# Side-chain replacements in a nanobody against a Salinispora tail terminator

The site on the Salinispora tail terminator combines a helix bearing alanines and arginines, a short strand, and loops containing aspartates. A binder must cover the nonpolar surface while providing for the charges and backbone groups it shields from water. The binder here is a 118-residue nanobody. All structures and effects on binding are computed, not measured.

Target sequence: MNLTDVMRDIAARLATIDDSWSVYPYPPGTVSAPAAVVSYPDTYTYDATYGRGSDELTLTVALVAGRVHDDSTRDQLSTWLAGTGDTSVKAGLEADEGNYTAFDSIHVAGVEFDTTTIGSNTHMVALVEVRIAGQGGQ

Starting nanobody: QVKLEESGGGLVQAGGSLRLSCAASGRTDNTLAVGWFRQTPGKERELVAAIAWYPDGTHYADSVKGRFTISRDNAKSTVYLQMNSLKPEDTAVYYCAAKEEGSGYSYWGPGTQVTVSS

Computed backbone of the complex, before any changes:
Amino acid sequence: MNLTDVMRDIAARLATIDDSWSVYPYPPGTVSAPAAVVSYPDTYTYDATYGRGSDELTLTVALVAGRVHDDSTRDQLSTWLAGTGDTSVKAGLEADEGNYTAFDSIHVAGVEFDTTTIGSNTHMVALVEVRIAGQGGQ
Amino acid sequence: QVKLEESGGGLVQAGGSLRLSCAASGRTDNTLAVGWFRQTPGKERELVAAIAWYPDGTHYADSVKGRFTISRDNAKSTVYLQMNSLKPEDTAVYYCAAKEEGSGYSYWGPGTQVTVSS
């Protein structure tokens, strides 16, 4: 799988889920909330299947929400992290399986919660675990 | 920068159809998605439909699902909005816009008027 193309194709799909996001196909120097950020893979596995030539990777999509103390931050996260619906990251990314040119399969496996500092403010972050499989050597 | 120009607006009877086109030119290598927005008098612009630049992922507002279809022709760098079963409440100025890496919808066409008569 081509890493640049995988990360770009995920970002392009995310860009259609919520019109309020700034979307980054790689970690930027600075982030403007609300945002979706496609991070570098945590792992890349060559020949992950018996048949060989199918690789797998796992990466994080960071959803940067509002400030921890803002009333609307929970509503943002609830909207994005729903299992179904038009604003769901899981539903949106998985609905296009088979239509991605850079990879064959995508699975949104889970979410962890964290915080990050942007300027002087603390923001909530949802760390979405995404598992990708596709043809090796491409 | 990407530059956008809409065409295909006009007057149509209720129940009729129109096809809007959004021609993209200039630099498109940072474009993530193209969206169609509309604005009616007294209201803010609202997203009608969006399509990813790659892959063909789409999104529709509830008010247009089943009636409108967004599509893209990569060879022509053009995004289309097929509007079927038009209603008077679809009357608006329709804009196409590009969402670029690291920004929201920042590049807009001049708009095209759609008027649906009863």
């Amino acid at each position: 799988m081509n890493l640049t193309d995988v990360m770009r194709d995920i970002a392009a799909r995310l860009a259609t889920i919520d019109d309020s996001w700034s979307v980054y196909p790689y970690p930027p120097g600075t982030v403007s909330a609300p945002a979706a950020v496609v991070s570098y893979p945590d792992t890349y596995t060559y020949d992950a299947t018996y048949g060989r030539g199918s690789d797998e990777l796992t990466l994080t999509v960071a959803l940067v929400a509002g400030r921890v103390h803002d009333d609307s931050t929970r509503d943002q996260l609830s909207t994005w992290l729903a299992g179904t619906g038009d604003t769901s990251v899981k539903a949106g990314l998985e609905a296009d399986e088979g239509n991605y040119t850079a990879f064959d399969s995508i699975h949104v496996a889970g979410v962890e919660f964290d915080t990050t500092t942007i300027g002087s403010n603390t923001h909530m972050v949802a760390l979405v675990e995404v598992r990708i499989a596709g043809q090796g050597g491409q | 920068q990407v530059k956008l120009e809409e065409s295909g607006g006009g007057l149509v009877q209720a129940g009729g159809s129109l096809r809007l086109s959004c021609a993209a030119s200039g630099r498109t290598d940072n474009t993530l998605a193209v969206g169609w927005f509309r604005q009616t008098p007294g209201k803010e612009r609202e997203l009608v439909a969006a399509i990813a630049w790659y892959p063909d992922g789409t999104h529709y507002a509830d008010s247009v699902k089943g009636r409108f279809t967004i599509s893209r022709d990569n060879a022509k760098s053009t995004v289309y909005l097929q509007m079927n079963s038009l209603k008077p409440e679809d009357t608006a100025v329709y804009y196409c816009a590009a969402k670029e890496e690291g920004s929201g919808y920042s590049y807009w066409g001049p708009g095209t008027q759609v008027t649906v008569s009863s």

Numbering is sequential along each chain and follows no antibody scheme. Each design alters the parent sequence, the best nanobody so far, and is compared with it.

## 1. Y105L

Tyr105, in the binder's CDR3 loop, rests against target Asp19. Its replacement is predicted to be strongly damaging. Leucine finds no stable contact, and although framework Phe37 now meets Asp19, hydrogen bonds to target Ala15 and Asp96 disappear. The shorter side chain probably cannot substitute for the ring's broad face.

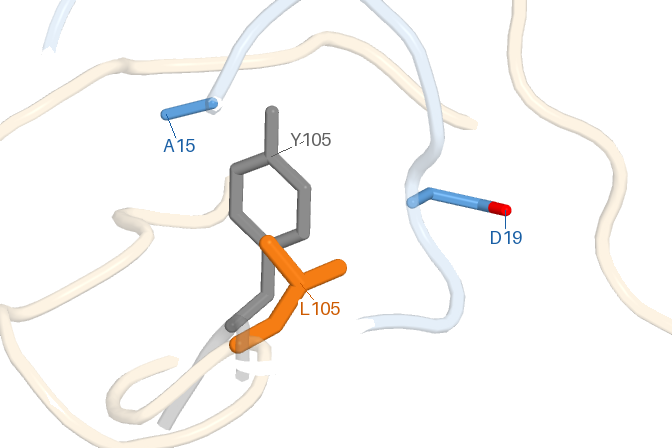
Y105L near target Ala15 and Asp19, with the old side chain gray, the new one orange and target residues blue. Here and below, any dashes link polar atoms that lie close in one sampled model; a bond that most other predictions lack is treated as absent in the text.

## 2. Y54T + K99Y

Binder Tyr54 (CDR2) grazes target Asp9 and Ala12, while Lys99 (CDR3) hydrogen-bonds to the backbone of target Ala15, Asp18 and Trp21. The pair is predicted to be advantageous and enters the parent sequence. Thr54 contacts target Thr101, and Tyr99 lies against Ala15 and Val23, bonding to the backbone of Trp21 and Val23. Binder Asp29 also gains a salt bridge to target Arg8. Tyrosine may suit this spot by combining nonpolar cover with a hydroxyl, but neither replacement is tested alone.

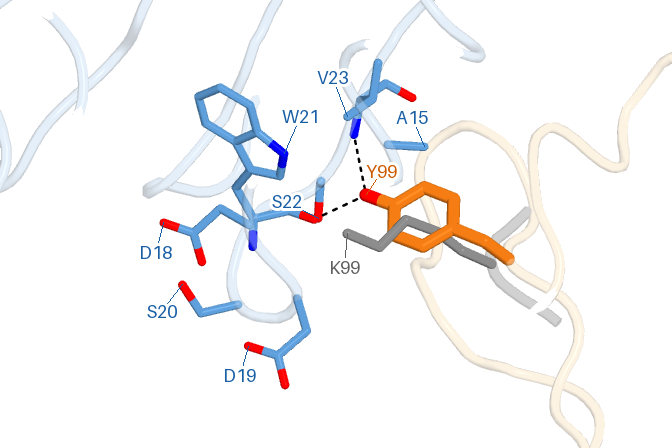
K99Y with target Ala15 and the stretch from Asp18 to Val23.

## 3. L32P + A52D

Binder Leu32 (CDR1) covers target Ala11, Ala12, Ala15 and Val23, and Ala52 (CDR2) meets Ala12. A severely damaging effect is predicted, and the nanobody cannot be placed reliably. Proline may distort CDR1, or aspartate may bury a charge against the helix.

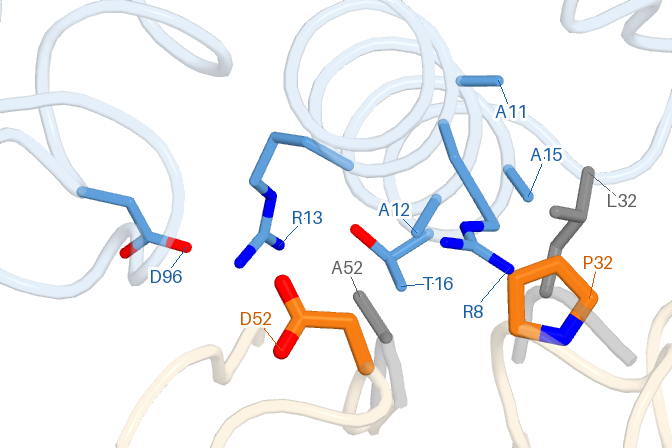
L32P + A52D near target Ala11, Ala12, Ala15 and Thr16.

## 4. G57R + Y99E

The backbone of binder Gly57 (CDR2) bonds to target Asp96, and Tyr99 spans target Ala15, Trp21 and Val23. This design is predicted to be highly damaging. No dependable complex emerges, so any explanation is tentative: glutamate would bring charge to a partly nonpolar patch, and arginine could repel target Arg13.

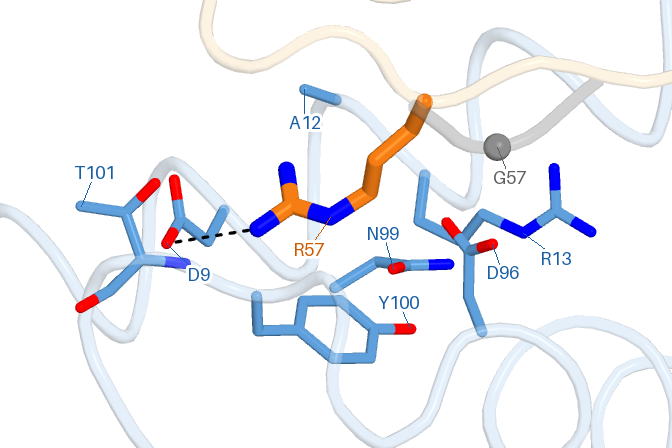
G57R near target Arg13, Asp96, Asn99 and Tyr100.

## 5. T58S

Binder Thr58 (CDR2) bonds through its backbone to target Arg13. Removing its methyl group is predicted to be damaging. Ser58 only brushes Arg13, and binder Pro55 and Gly57 lose their contacts with target Asp96. The branched threonine may help hold this segment in shape.

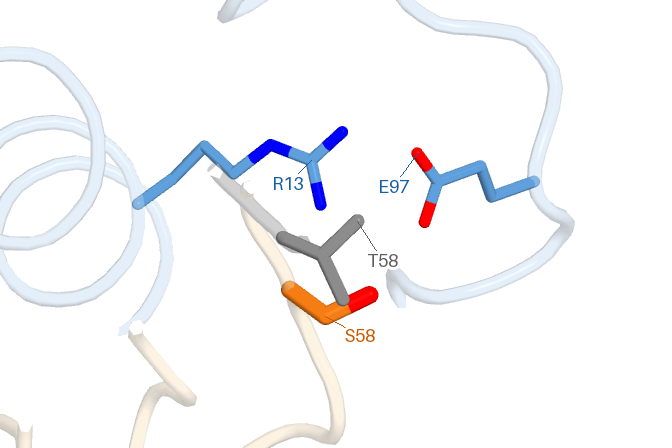
T58S beside target Arg13 and Glu97.

## 6. E101Q + Y105Q

In CDR3, Glu101 contacts target Pro25 and hydrogen-bonds to Tyr26, while Tyr105 meets target Asp19. Glutamine at both positions is predicted to be very damaging, leaving the binding arrangement uncertain. Losing the ring could suffice, as design 1 suggests, so the value of the glutamate remains unresolved.

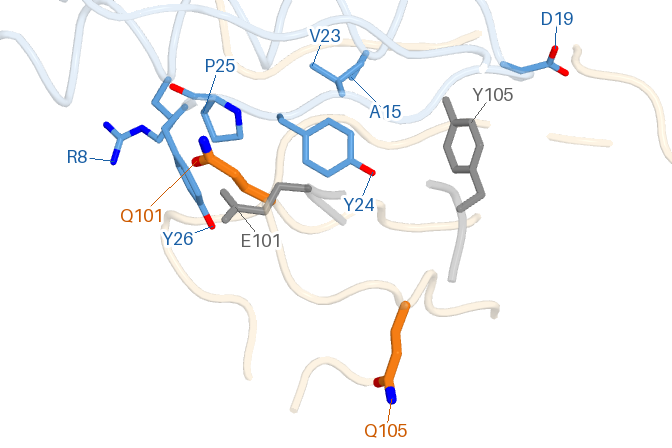
E101Q + Y105Q laid onto the parent's pose, near target Asp19, Pro25 and Tyr26.

## 7. L32F + Y99G

Binder Leu32 and Tyr99 share target Ala15 and Val23. Their joint replacement is predicted to be strongly damaging. Phe32 keeps the leucine's partners and adds target Pro25, but Gly99 makes no lasting contact, the nanobody shifts, and the salt bridge to Arg8 breaks. The space vacated by tyrosine is a plausible cause, though phenylalanine may contribute.

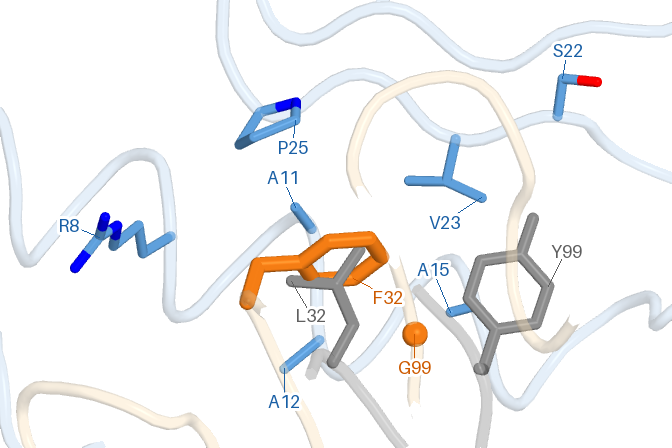
L32F + Y99G near target Ala11, Ala12, Ala15, Val23 and Pro25.

## 8. L32F + T58D

Binder Leu32 covers the target's helix alanines and Val23, and Thr58 bonds to Arg13. The combination is predicted to be damaging. Phe32 reaches target Arg8 and Pro25 but leaves Val23, and the salt bridge to Arg8 is lost. Asp58 lies near target Asp96, where repulsion may add to the cost.

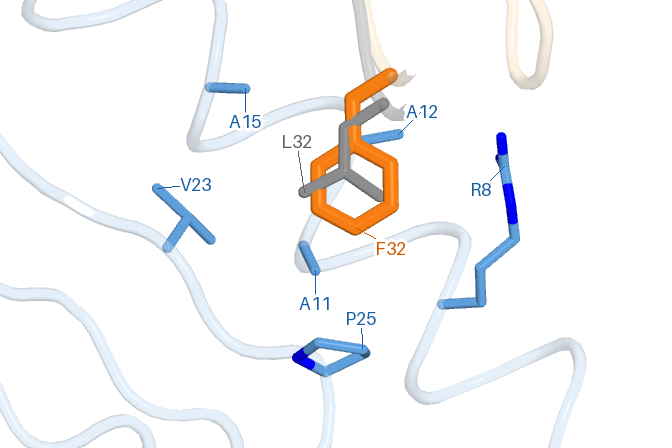
L32F among target Arg8, Ala11, Ala12, Ala15, Val23 and Pro25.

## 9. G57L

Binder Gly57 offers only its backbone hydrogen bond to target Asp96. Leucine here is predicted to be advantageous and joins the parent sequence. It nestles against target Arg13, Asn99 and Tyr100, and the backbone of binder Asp56 gains a bond to Asn99. Covering the tyrosine ring and the arginine's hydrocarbon stem apparently outweighs losing the Asp96 bond and the Arg8 salt bridge.

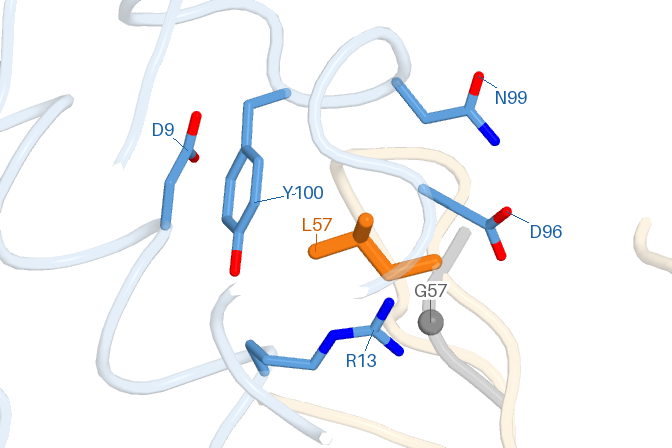
G57L with target Arg13, Asp96, Asn99 and Tyr100.

## 10. P55G + S103V

Binder Pro55 (CDR2) lies against target Asp9, Tyr100 and Thr101, whereas Ser103 (CDR3) scarcely reaches target Ser22. The prediction is advantageous, and both replacements are carried forward. Gly55 makes little contact, but neighboring Thr54 now hydrogen-bonds to Asp9, and the Val103 backbone bonds to Ser22. Glycine may let CDR2 settle, and valine may favor an extended backbone beside the target strand; their contributions cannot be separated.

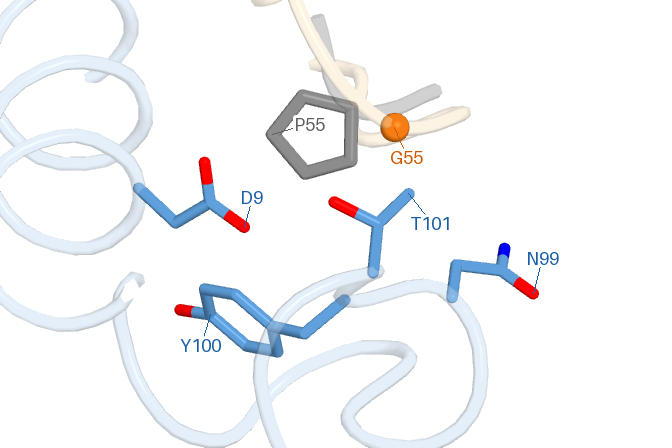
P55G near target Asp9, Asn99, Tyr100 and Thr101.

## 11. L57I + G102S

Binder Leu57 contacts target Arg13, Asn99 and Tyr100, and Gly102 (CDR3) pairs backbone to backbone with target Val23. These conservative replacements are predicted to be severely damaging. Ile57 loses its contact with Asn99. Ser102 retains the pairing and touches target Tyr24, but Val103 releases Ser22. Either the altered branching or the added side chain may disturb a close fit.

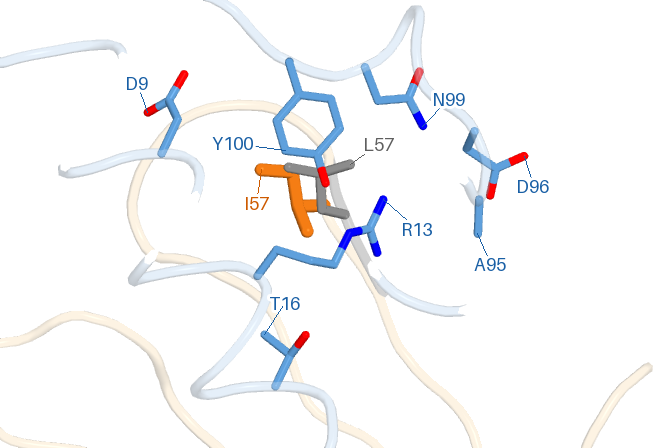
L57I near target Arg13, Asn99 and Tyr100.

## 12. T54A + L57Q

Binder Thr54 hydrogen-bonds to target Asp9, and Leu57 sits against Arg13, Asn99 and Tyr100. Replacing both is predicted to be highly damaging. Ala54 has no persistent partner. Gln57 bonds to the Asp9 backbone and contacts Arg13, Asp96 and Tyr100, while binder Leu32 and Ala52 leave target Ala12. The new polar contacts probably fail to repay the lost hydroxyl and nonpolar cover.

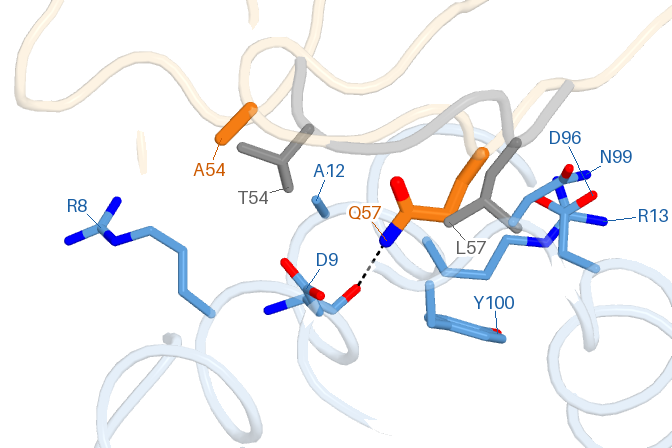
T54A + L57Q near target Asp9, Ala12, Arg13, Asp96 and Tyr100.

## 13. L32M + T58H

Binder Leu32 spans target Ala11, Ala12, Ala15 and Val23, while Thr58 bonds to Arg13. The predicted effect is strongly damaging. His58 preserves the backbone bond, but Met32 keeps only Ala11 and Val23, and binder Thr54 loses its bond to Asp9. Poorer coverage of the helix is one possible cause.

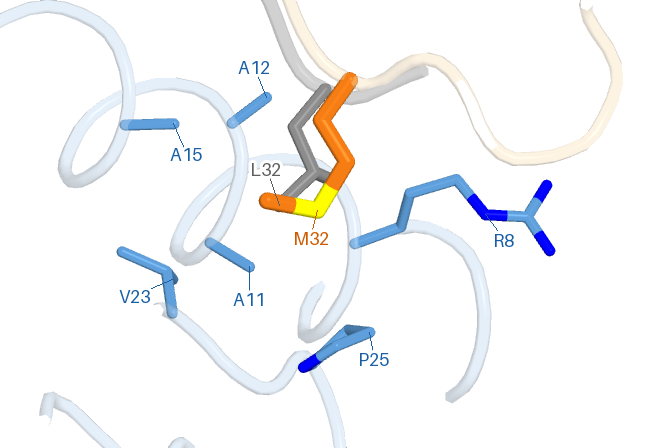
L32M near target Ala11, Ala12, Ala15 and Val23.

## 14. L32R + G55I

Binder Leu32 occupies the alanine patch, and Gly55 skims target Asn99 and Thr101. Together the replacements are predicted to be very damaging. Arg32 contacts target Ala12 and Arg8, bringing positive charges together. Ile55 meets Asp9, Tyr100 and Thr101, much as proline did, and the hydrogen bonds gained in design 10 disappear. Repulsion and crowding may both contribute.

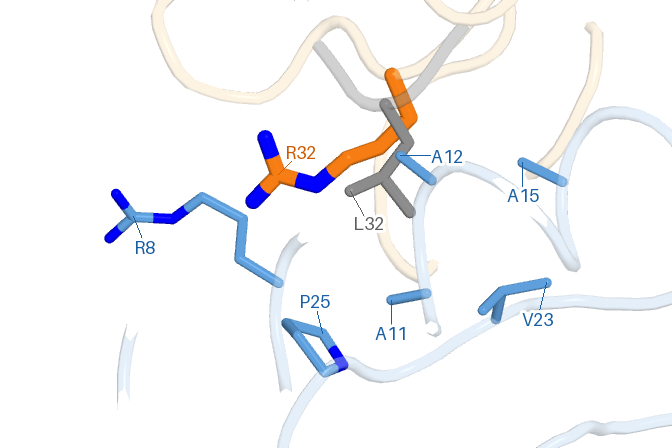
L32R near target Arg8, Ala11, Ala12, Ala15 and Val23.

## 15. L57M + Y105M

Binder Leu57 contacts target Arg13, Asn99 and Tyr100, and Tyr105 contacts Asp19. Methionine at both sites is predicted to be severely damaging. Met57 trades Asn99 for Ala12, Met105 only grazes Ala15, and binder Leu32 leaves both alanines. Consistent with design 1, nonpolar character alone seems insufficient at position 105, although Met57 may share responsibility.

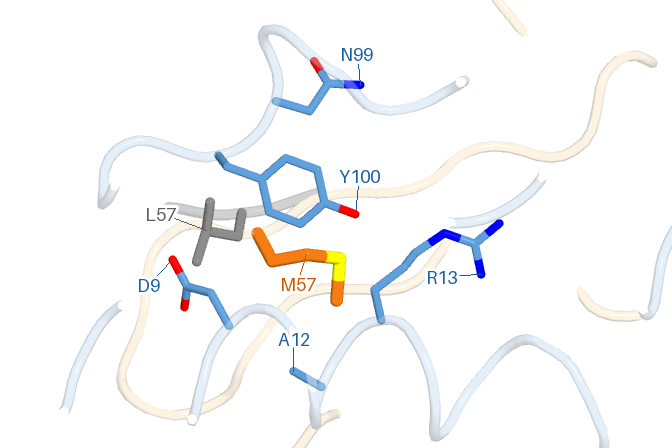
L57M, with the parent binder laid onto the new pose, near target Ala12, Arg13, Asn99 and Tyr100.

## 16. D56G

Binder Asp56 (CDR2) rests on target Asn99 and bonds to it through its backbone. The replacement is predicted to be damaging. Glycine keeps no regular contact, suggesting that the aspartate side chain both supplies surface and helps position the backbone.

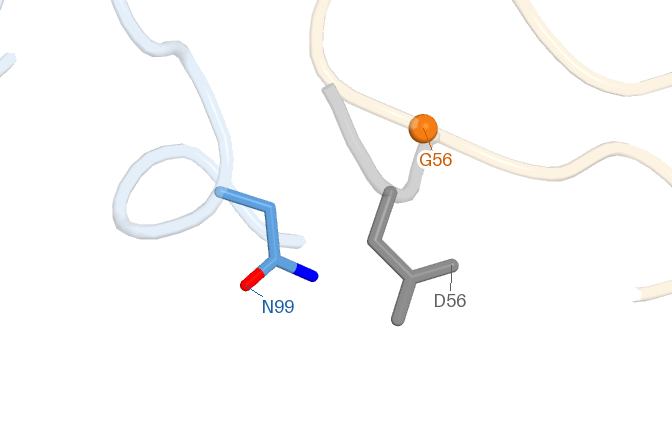
D56G beside target Asn99.

## What the predictions favor

Design 10 is the best overall, carrying Y54T + P55G + G57L + K99Y + S103V. Its interface is modelled with confidence, and its predicted binding is far better than that of the starting nanobody.

Final nanobody: QVKLEESGGGLVQAGGSLRLSCAASGRTDNTLAVGWFRQTPGKERELVAAIAWTGDLTHYADSVKGRFTISRDNAKSTVYLQMNSLKPEDTAVYYCAAYEEGVGYSYWGPGTQVTVSS

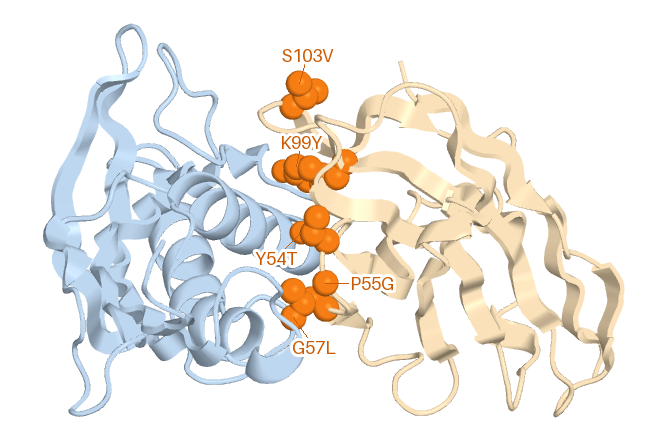
The final complex, with the target pale blue, the binder pale orange and side chains that differ from the start as orange spheres.

The predictions favor closely fitting, uncharged side chains over the target's helix alanines and Val23: binder Leu32, a small residue at 52, and Tyr99, which also bonds to the target backbone. In CDR2, they favor Leu57 against target Arg13, Asn99 and Tyr100, supported by Asp56 and Thr58, with a hydroxyl at 54 for target Asp9 and glycine at 55. In CDR3, Gly102 and Val103 bond through their backbones to the target strand, and Tyr105 covers Asp19.

The clearest losses to avoid are those of binder Tyr105, Thr58 and Asp56, each tested alone. Evidence from paired replacements is less direct, but argues against charge on the alanine patch, positive charge near target Arg8, and negative charge near target Asp96. It also suggests that shape matters, since even similar nonpolar residues at binder positions 32 and 57 occur only in designs predicted to bind less well than their parents.